Mutating an antibody Fv against a Roadblock/LAMTOR2 domain protein

An isoleucine in a loop, with acidic residues close by on either side, marked the binding site on this Roadblock/LAMTOR2 domain-containing protein from Acidobacteriota. The binder was an antibody Fv. All structures and effects described here came from computation, not from experiment.

Target sequence: MNFGELVKPVTACPGLLALAIADREGIAVESWGPEAAEAEEVVAEYTGFLRELTTANRELKLGDLHQVVIAGSQRTIVVTFITSDYYLFAVVDKDGNLGKTRFQSRVAAWRLRPEFT

Starting design: VH: QVQLVQSGAEVKKPGSSVKVSCKASGGSIRDFILSWVRQAPGQGLEWMGWILSIYGRTNYAQKFQGRVIITADESSNTAYMELNSLKSEDTAVYYCAKEEREQNGSGYYSRGSPFGIWGQGTMVTVSS VL: DIVLTQTPLSLPVSLGDQASISCRSSQSHLGSIASKYFHWYLQKPGQSPKLLIYKVSNRASGVPDRFSGSGSGTDFTLKISRVEAEDLGVYFCSQGFLSYPVTFGAGTKLELK

Here is the predicted structure of the unmutated complex.
Amino acid sequence: MNFGELVKPVTACPGLLALAIADREGIAVESWGPEAAEAEEVVAEYTGFLRELTTANRELKLGDLHQVVIAGSQRTIVVTFITSDYYLFAVVDKDGNLGKTRFQSRVAAWRLRPEFT
Amino acid sequence: QVQLVQSGAEVKKPGSSVKVSCKASGGSIRDFILSWVRQAPGQGLEWMGWILSIYGRTNYAQKFQGRVIITADESSNTAYMELNSLKSEDTAVYYCAKEEREQNGSGYYSRGSPFGIWGQGTMVTVSS
Amino acid sequence: DIVLTQTPLSLPVSLGDQASISCRSSQSHLGSIASKYFHWYLQKPGQSPKLLIYKVSNRASGVPDRFSGSGSGTDFTLKISRVEAEDLGVYFCSQGFLSYPVTFGAGTKLELK
């Protein structure tokens, strides 16, 4: 069993352009998809924003941050936390299946959690 | 193929600082994780931290947090490790090492911690 | 931090012997995939360490097939089927994963009887 096999339900989602497992510093452990190399750079760029969201979520007492969706006109980014230190970062095409990607990302994050605790 | 060449041996007094260099050739220092690992005489290996300069990230072992600074100068293709407030127990050979990425099953690379390329080592002696 | 316990610390051999080196990891809560970020290095006298086996069982470039690695969970083993003079030195195991600190075993000195 490797990480690719474990996240395959996400990488198989229609319109998925990239998926990365990243740590809280924005460094990809592994990445998949036709745009994986570009997504690693995007993951690094979003790290500060995600840190700010996590802090705000805590200060506002909303509980643990589980998932963030950043929907643009061309691409949607789905961030799903595995643990406080690791997350899944999915890039979905505008014509992709966002709903399936969000669901499968939550399932994959749950399956990945024992690998990072 | 990447090669790593380190600066020469140094003798330091307790309380001072040392800055060891590691010059890369055959590849850009900005594109890979570079770690620093030390080995006291007759002892094992001790990881100190890494840098991935393309993203401006460092990570330090807790033991060295606050005393170690790892930097990279992309124009000279050289990484640096600075260790402050030296003590006699910091006497060691200091290595820089390149972490290898390998392809995963989808044709993209995994990251891990295997150190495939090592510098020749720099002896730092701290004596009173 | 992960503690890696190598046994034995010293392994006297005759050339041509089989040799077996064990490394036990204190990290019992890493999953079956993350625990495979486990490697072996050989340091010959006066040299830098060199990567020998990566991700439990994969030989680095130029490493002879008399070297094999195995293990899972917390228990890992390096085997040498027929020790040659060039194999003498200190063997280190290591384990680490980006946000987990990289650690090394204390080393096993493979030396002639």

Numbering runs sequentially along each chain rather than by an antibody scheme. Binder residues are labelled VH or VL, and residues without a chain label belong to the target.

In the starting model, that isoleucine, Ile27, was surrounded by VH Leu52, VH Arg57, VH Arg111 and VL Leu98. CDR-H3 ran past target Val29, Glu30 and Trp32, while CDR-L1 reached the target's two termini around Phe3 and Glu115. Each round mutated the best design so far, called the working design, and was compared with it.

Round 1. VL Tyr100Asp replaced a CDR-L3 tyrosine that hydrogen-bonded to the backbone of target Phe116. Carrying this mutation, the binder was predicted to bind far worse than the working design, which was kept. The variant could not be placed reliably on the target, so its contacts were unknown. One plausible cause was the added negative charge, close to the target's C-terminus and facing an already acidic site.

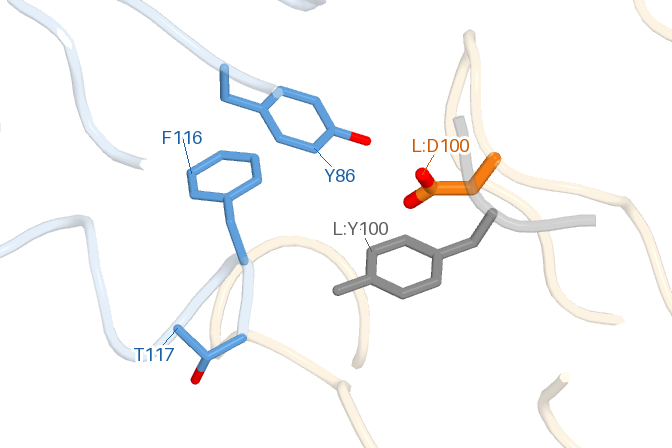
VL Tyr100Asp laid onto the earlier design's pose near target Tyr86, Phe116 and Thr117, with the old side chain gray, the new one orange and target residues blue. In every panel, a dashed line is a polar contact in that particular model; some don't hold up in repeat predictions, and the text doesn't count them.

Round 2. VH Pro114His and VL Ala34Ile were made together. The proline, in CDR-H3, had no stable contact with the target; the alanine, in CDR-L1, lay against Glu115 and hydrogen-bonded to it through its own backbone. With both mutations, the binder was expected to attach more firmly, and it became the working design. VH His114 found no lasting partner, but VL Ile34 kept the Glu115 contacts and also reached Phe3 and Phe116. Covering those aromatic rings with a larger hydrophobic side chain was the likely benefit, although neither mutation was tested alone.

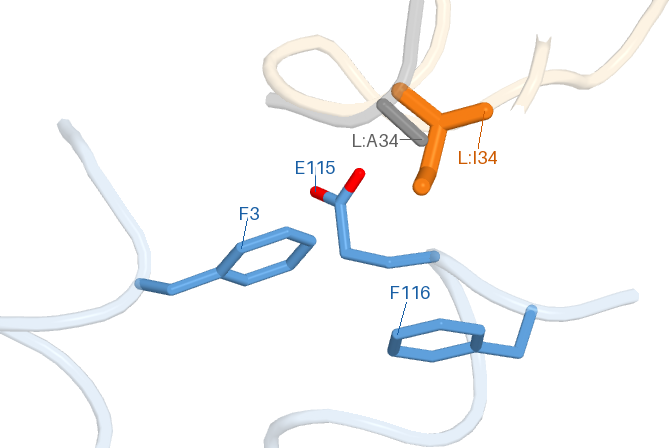
VL Ala34Ile beside target Phe3, Glu115 and Phe116.

Round 3. VH Asn59Pro changed a CDR-H2 residue with no regular target contact, and VL Ile34Val shortened the side chain touching Phe3, Glu115 and Phe116. The computed verdict on this variant was destabilizing for binding, and it was dropped. The valine held on to Glu115 but reached neither phenylalanine. VH Pro59 stayed off the target, and at Ile27, VH Tyr55 gained a contact while VH Arg111 lost one. The result fitted a need for isoleucine's extra reach, though the proline could also have disturbed the backbone.

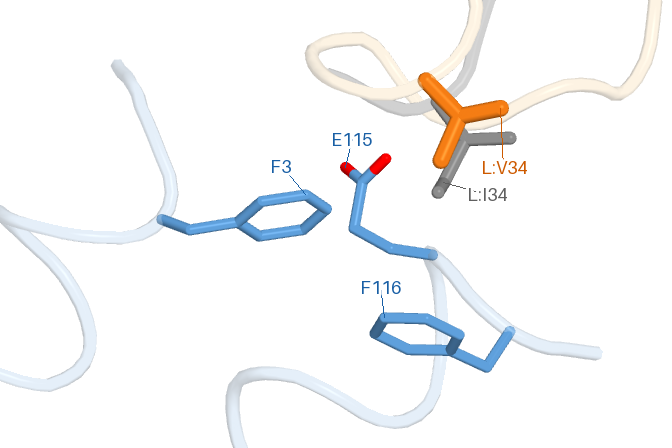
VL Ile34Val with target Phe3, Glu115 and Phe116.

Round 4. VH Arg111Tyr altered a CDR-H3 residue that rested against target Ile27 and made a backbone-to-backbone hydrogen bond with Val29. Modelled binding was worse than for the working design, so the arginine stayed. Tyrosine preserved the backbone bond but lost the Ile27 contact. Arginine's long, flexible chain probably lay along the isoleucine in a way a rigid ring could not, and its charge may have suited the acidic surroundings.

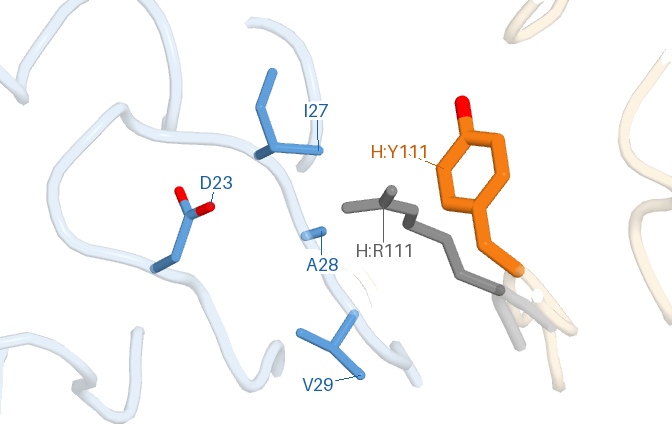
VH Arg111Tyr near target Asp23, Ile27, Ala28 and Val29.

Round 5. VL Ser99Arg lengthened a CDR-L3 residue that only grazed target Tyr86 in the working design. The variant was predicted to attach with about equal firmness and was not adopted. The arginine lay against Asp85 and Tyr86 and formed a salt bridge with Asp85, while VH Tyr55 lost contact with Glu40. A salt bridge must pay for shedding water and immobilizing a flexible side chain, and those costs may have cancelled the gain.

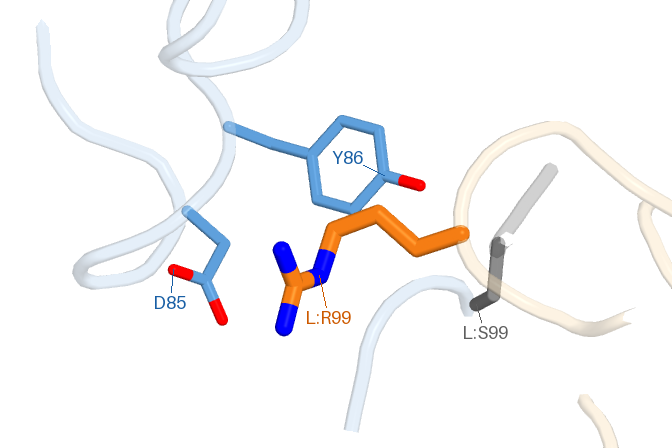
VL Ser99Arg next to target Asp85 and Tyr86.

Round 6. VH Arg101Gln and VH Ser106Tyr both fell in CDR-H3. The arginine formed a salt bridge with target Glu40, whereas the serine had no persistent contact at this stage. The pair was judged destabilizing for binding in the prediction and was set aside. Neither new side chain engaged the target consistently. VH Tyr55 gained a hydrogen bond to Glu40 and VH Tyr109 one to Ser31, but VH Arg111 slipped off Ile27. Losing the salt bridge was a likely cost, though the two mutations' effects could not be separated.

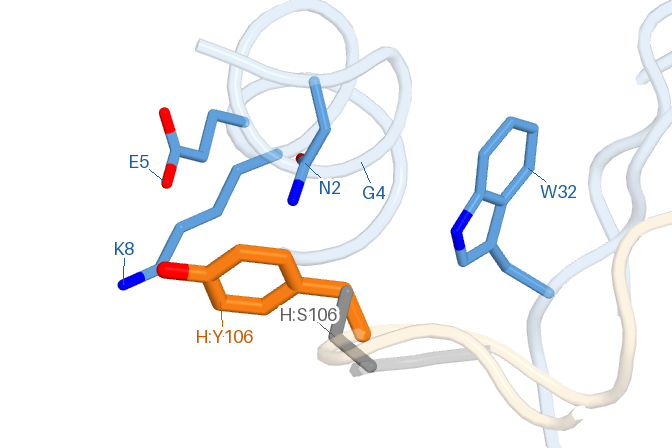
VH Ser106Tyr with target Asn2, Gly4, Glu5, Lys8 and Trp32.

Round 7. VH Tyr108Gly removed a CDR-H3 ring that by now only brushed target Ser31 and Trp32. Carrying this mutation, the binder was predicted to bind far better, and it became the working design. The glycine itself made just faint contact with Ser31, Trp32 and Ala36, and VH Tyr55 lost its contact with Glu40. The gains lay nearby: VH Asn104 hydrogen-bonded to the backbone of Ser31, and VH Ser106 made a backbone-to-backbone bond with Gly33. Less bulk and more backbone freedom probably let the loop settle against the target.

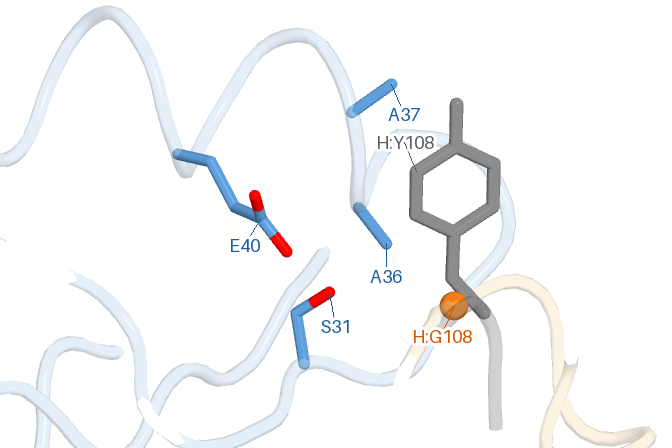
VH Tyr108Gly near target Ser31, Ala36, Ala37 and Glu40.

Round 8. VH Gly108Tyr restored the ring at that lightly touching position, and VL Leu98Val shortened a CDR-L3 residue lying against target Ile27 and Val29. This variant was expected to attach less firmly and was discarded. The tyrosine met Gly33, Pro34 and Ala36, the valine kept both contacts and added Asp23, and VH Asn104 touched Glu30. However, the bond from VH Ser106 to Gly33 disappeared. Together with round 7, this suggested that the loop's fit mattered more than the ring's contacts, leaving the valine's own effect unclear.

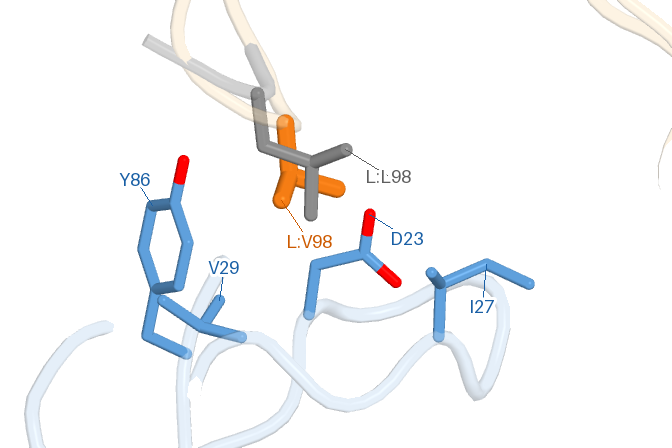
VL Leu98Val among target Asp23, Ile27, Val29 and Tyr86.

Round 9. VH Tyr109Ile changed a CDR-H3 residue whose backbone hydrogen-bonded to that of target Ser31. The computed effect on binding was destabilizing, so the tyrosine was retained. Isoleucine kept that bond and added another from its backbone to Ser31, so the contacts did not explain the loss. A beta-branched residue may have suited the loop's shape less well.

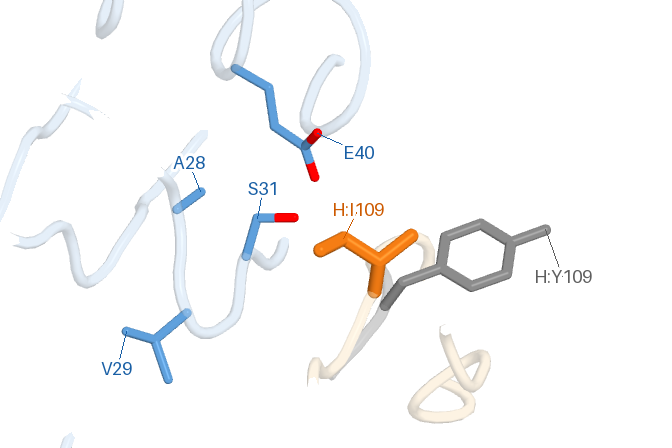
VH Tyr109Ile with target Ala28, Val29, Ser31 and Glu40.

Round 10. VH Arg111Tyr was tried on the current working design, where the arginine hydrogen-bonded to the backbone of target Ala28 besides contacting Ile27 and Val29. The binder was predicted to bind worse, and the mutation was not kept. Of those three contacts, only the backbone bond to Val29 survived. VH Tyr109 gained a bond to Ser31, which apparently could not replace what the arginine side chain had supplied.

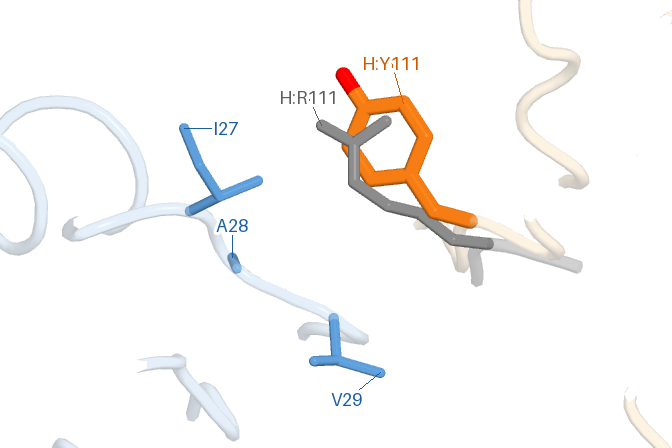
VH Arg111Tyr beside target Ile27, Ala28 and Val29.

Round 11. VH Leu52Phe, in CDR-H2, was paired with VH Arg111Tyr. Both original residues touched target Ile27, and the arginine also bonded to Ala28 and Val29. The model had this variant attaching less firmly, leaving the working design unchanged. The phenylalanine maintained contact with Ile27, while the tyrosine repeated the losses and the neighboring gain of round 10. The arginine's removal could have accounted for the result; the phenylalanine did not rescue it.

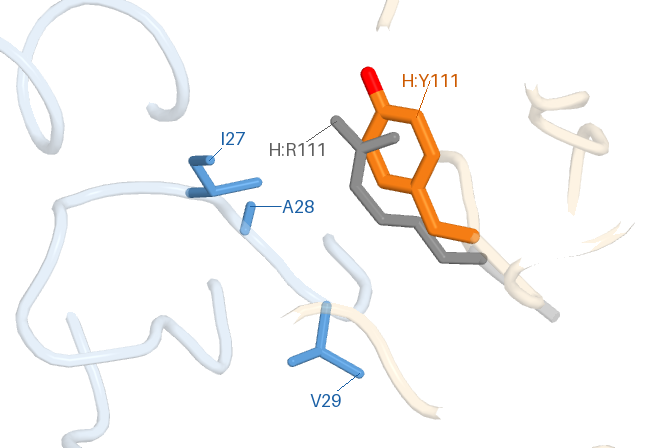
VH Arg111Tyr in the double mutant, with target Ile27, Ala28 and Val29.

Round 12. VL Tyr100Leu replaced a tyrosine that now only skimmed target Phe116 and Thr117. The change was computed to be roughly neutral for binding and was not carried forward. Leucine made no stable contact, and VL Ser99 no longer rested against Tyr86. The ring thus seemed dispensable in this design, which suggested that aspartate's charge or polarity, more than the missing tyrosine, had caused the loss in round 1.

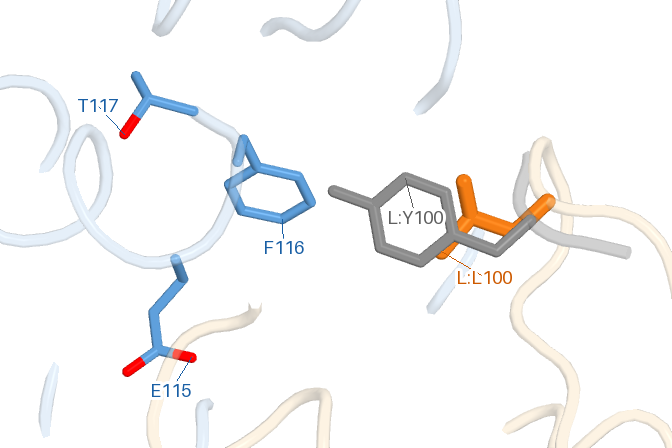
VL Tyr100Leu near target Glu115, Phe116 and Thr117.

Round 13. VH Arg30Ser changed a CDR-H1 residue with no sustained target contact. Predicted binding was much like that of the working design, which stayed in place. The serine also remained clear of the target. A positive charge this far from the interface apparently mattered little, even against an acidic site.

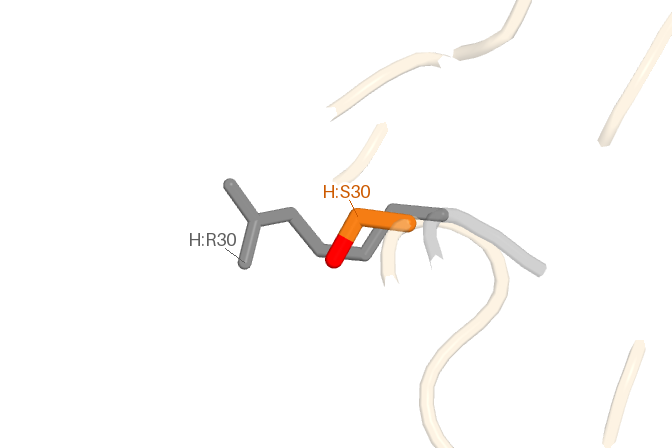
VH Arg30Ser, with no target residue close enough to be drawn.

Round 14. VH Arg101Lys and VH Arg111Tyr replaced the arginine paired with target Glu40 and the one contacting Ile27, Ala28 and Val29. The variant was expected to attach less firmly and was not adopted. Lysine kept the charge but not the salt bridge, perhaps for lack of reach. The tyrosine again held only the Val29 bond, and VL Ser99 lost some contact with Tyr86. Because VH Arg111Tyr was unfavorable alone, the lysine's share remained uncertain.

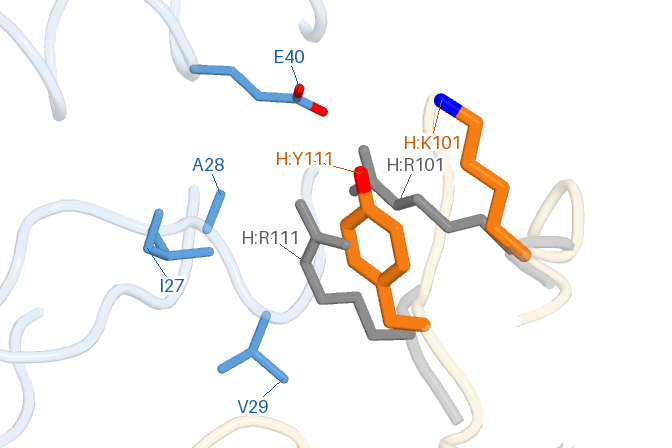
VH Arg101Lys and VH Arg111Tyr with target Ile27, Ala28, Val29 and Glu40.

The best design overall came from round 7 and carried VH Tyr108Gly, VH Pro114His and VL Ala34Ile. It was predicted to bind far better than the starting design, with a confidently modelled interface.

Final design: VH: QVQLVQSGAEVKKPGSSVKVSCKASGGSIRDFILSWVRQAPGQGLEWMGWILSIYGRTNYAQKFQGRVIITADESSNTAYMELNSLKSEDTAVYYCAKEEREQNGSGGYSRGSHFGIWGQGTMVTVSS VL: DIVLTQTPLSLPVSLGDQASISCRSSQSHLGSIISKYFHWYLQKPGQSPKLLIYKVSNRASGVPDRFSGSGSGTDFTLKISRVEAEDLGVYFCSQGFLSYPVTFGAGTKLELK

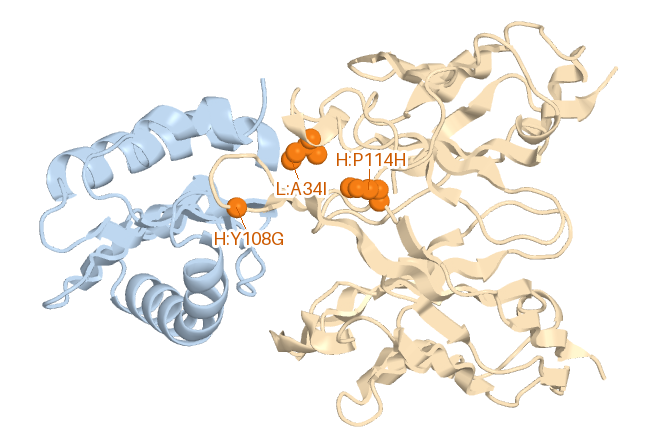
The whole final complex, with the target pale blue, the binder pale orange and the side chains that differ from the start shown as orange spheres.

The predictions favored enclosing target Ile27 with hydrophobic and long side chains, supplied here by VH Trp50, Leu52, Tyr55, Arg57 and Arg111 and by VL Leu98. Arginine at VH 111 also bonded to the backbone of Ala28, and those at VH 57 and 101 paired with Glu25 and Glu40. Along target Val29 to Gly33, the models favored a close-fitting CDR-H3 held by hydrogen bonds, with glycine at VH 108 and tyrosine over isoleucine at VH 109. Around Phe3 and Phe116 they favored sizeable hydrophobic residues, such as VL Ile34 and VL Phe97, with the CDR-L1 backbone bonded to Glu115.

The changes to avoid, by these predictions, were aspartate at VL 100 and tyrosine at VH 108 or 111. Shortening VL Ile34 and replacing VH Arg101 also looked unfavorable, though both were tested only alongside other mutations. An extra salt bridge to Asp85 brought no clear predicted gain.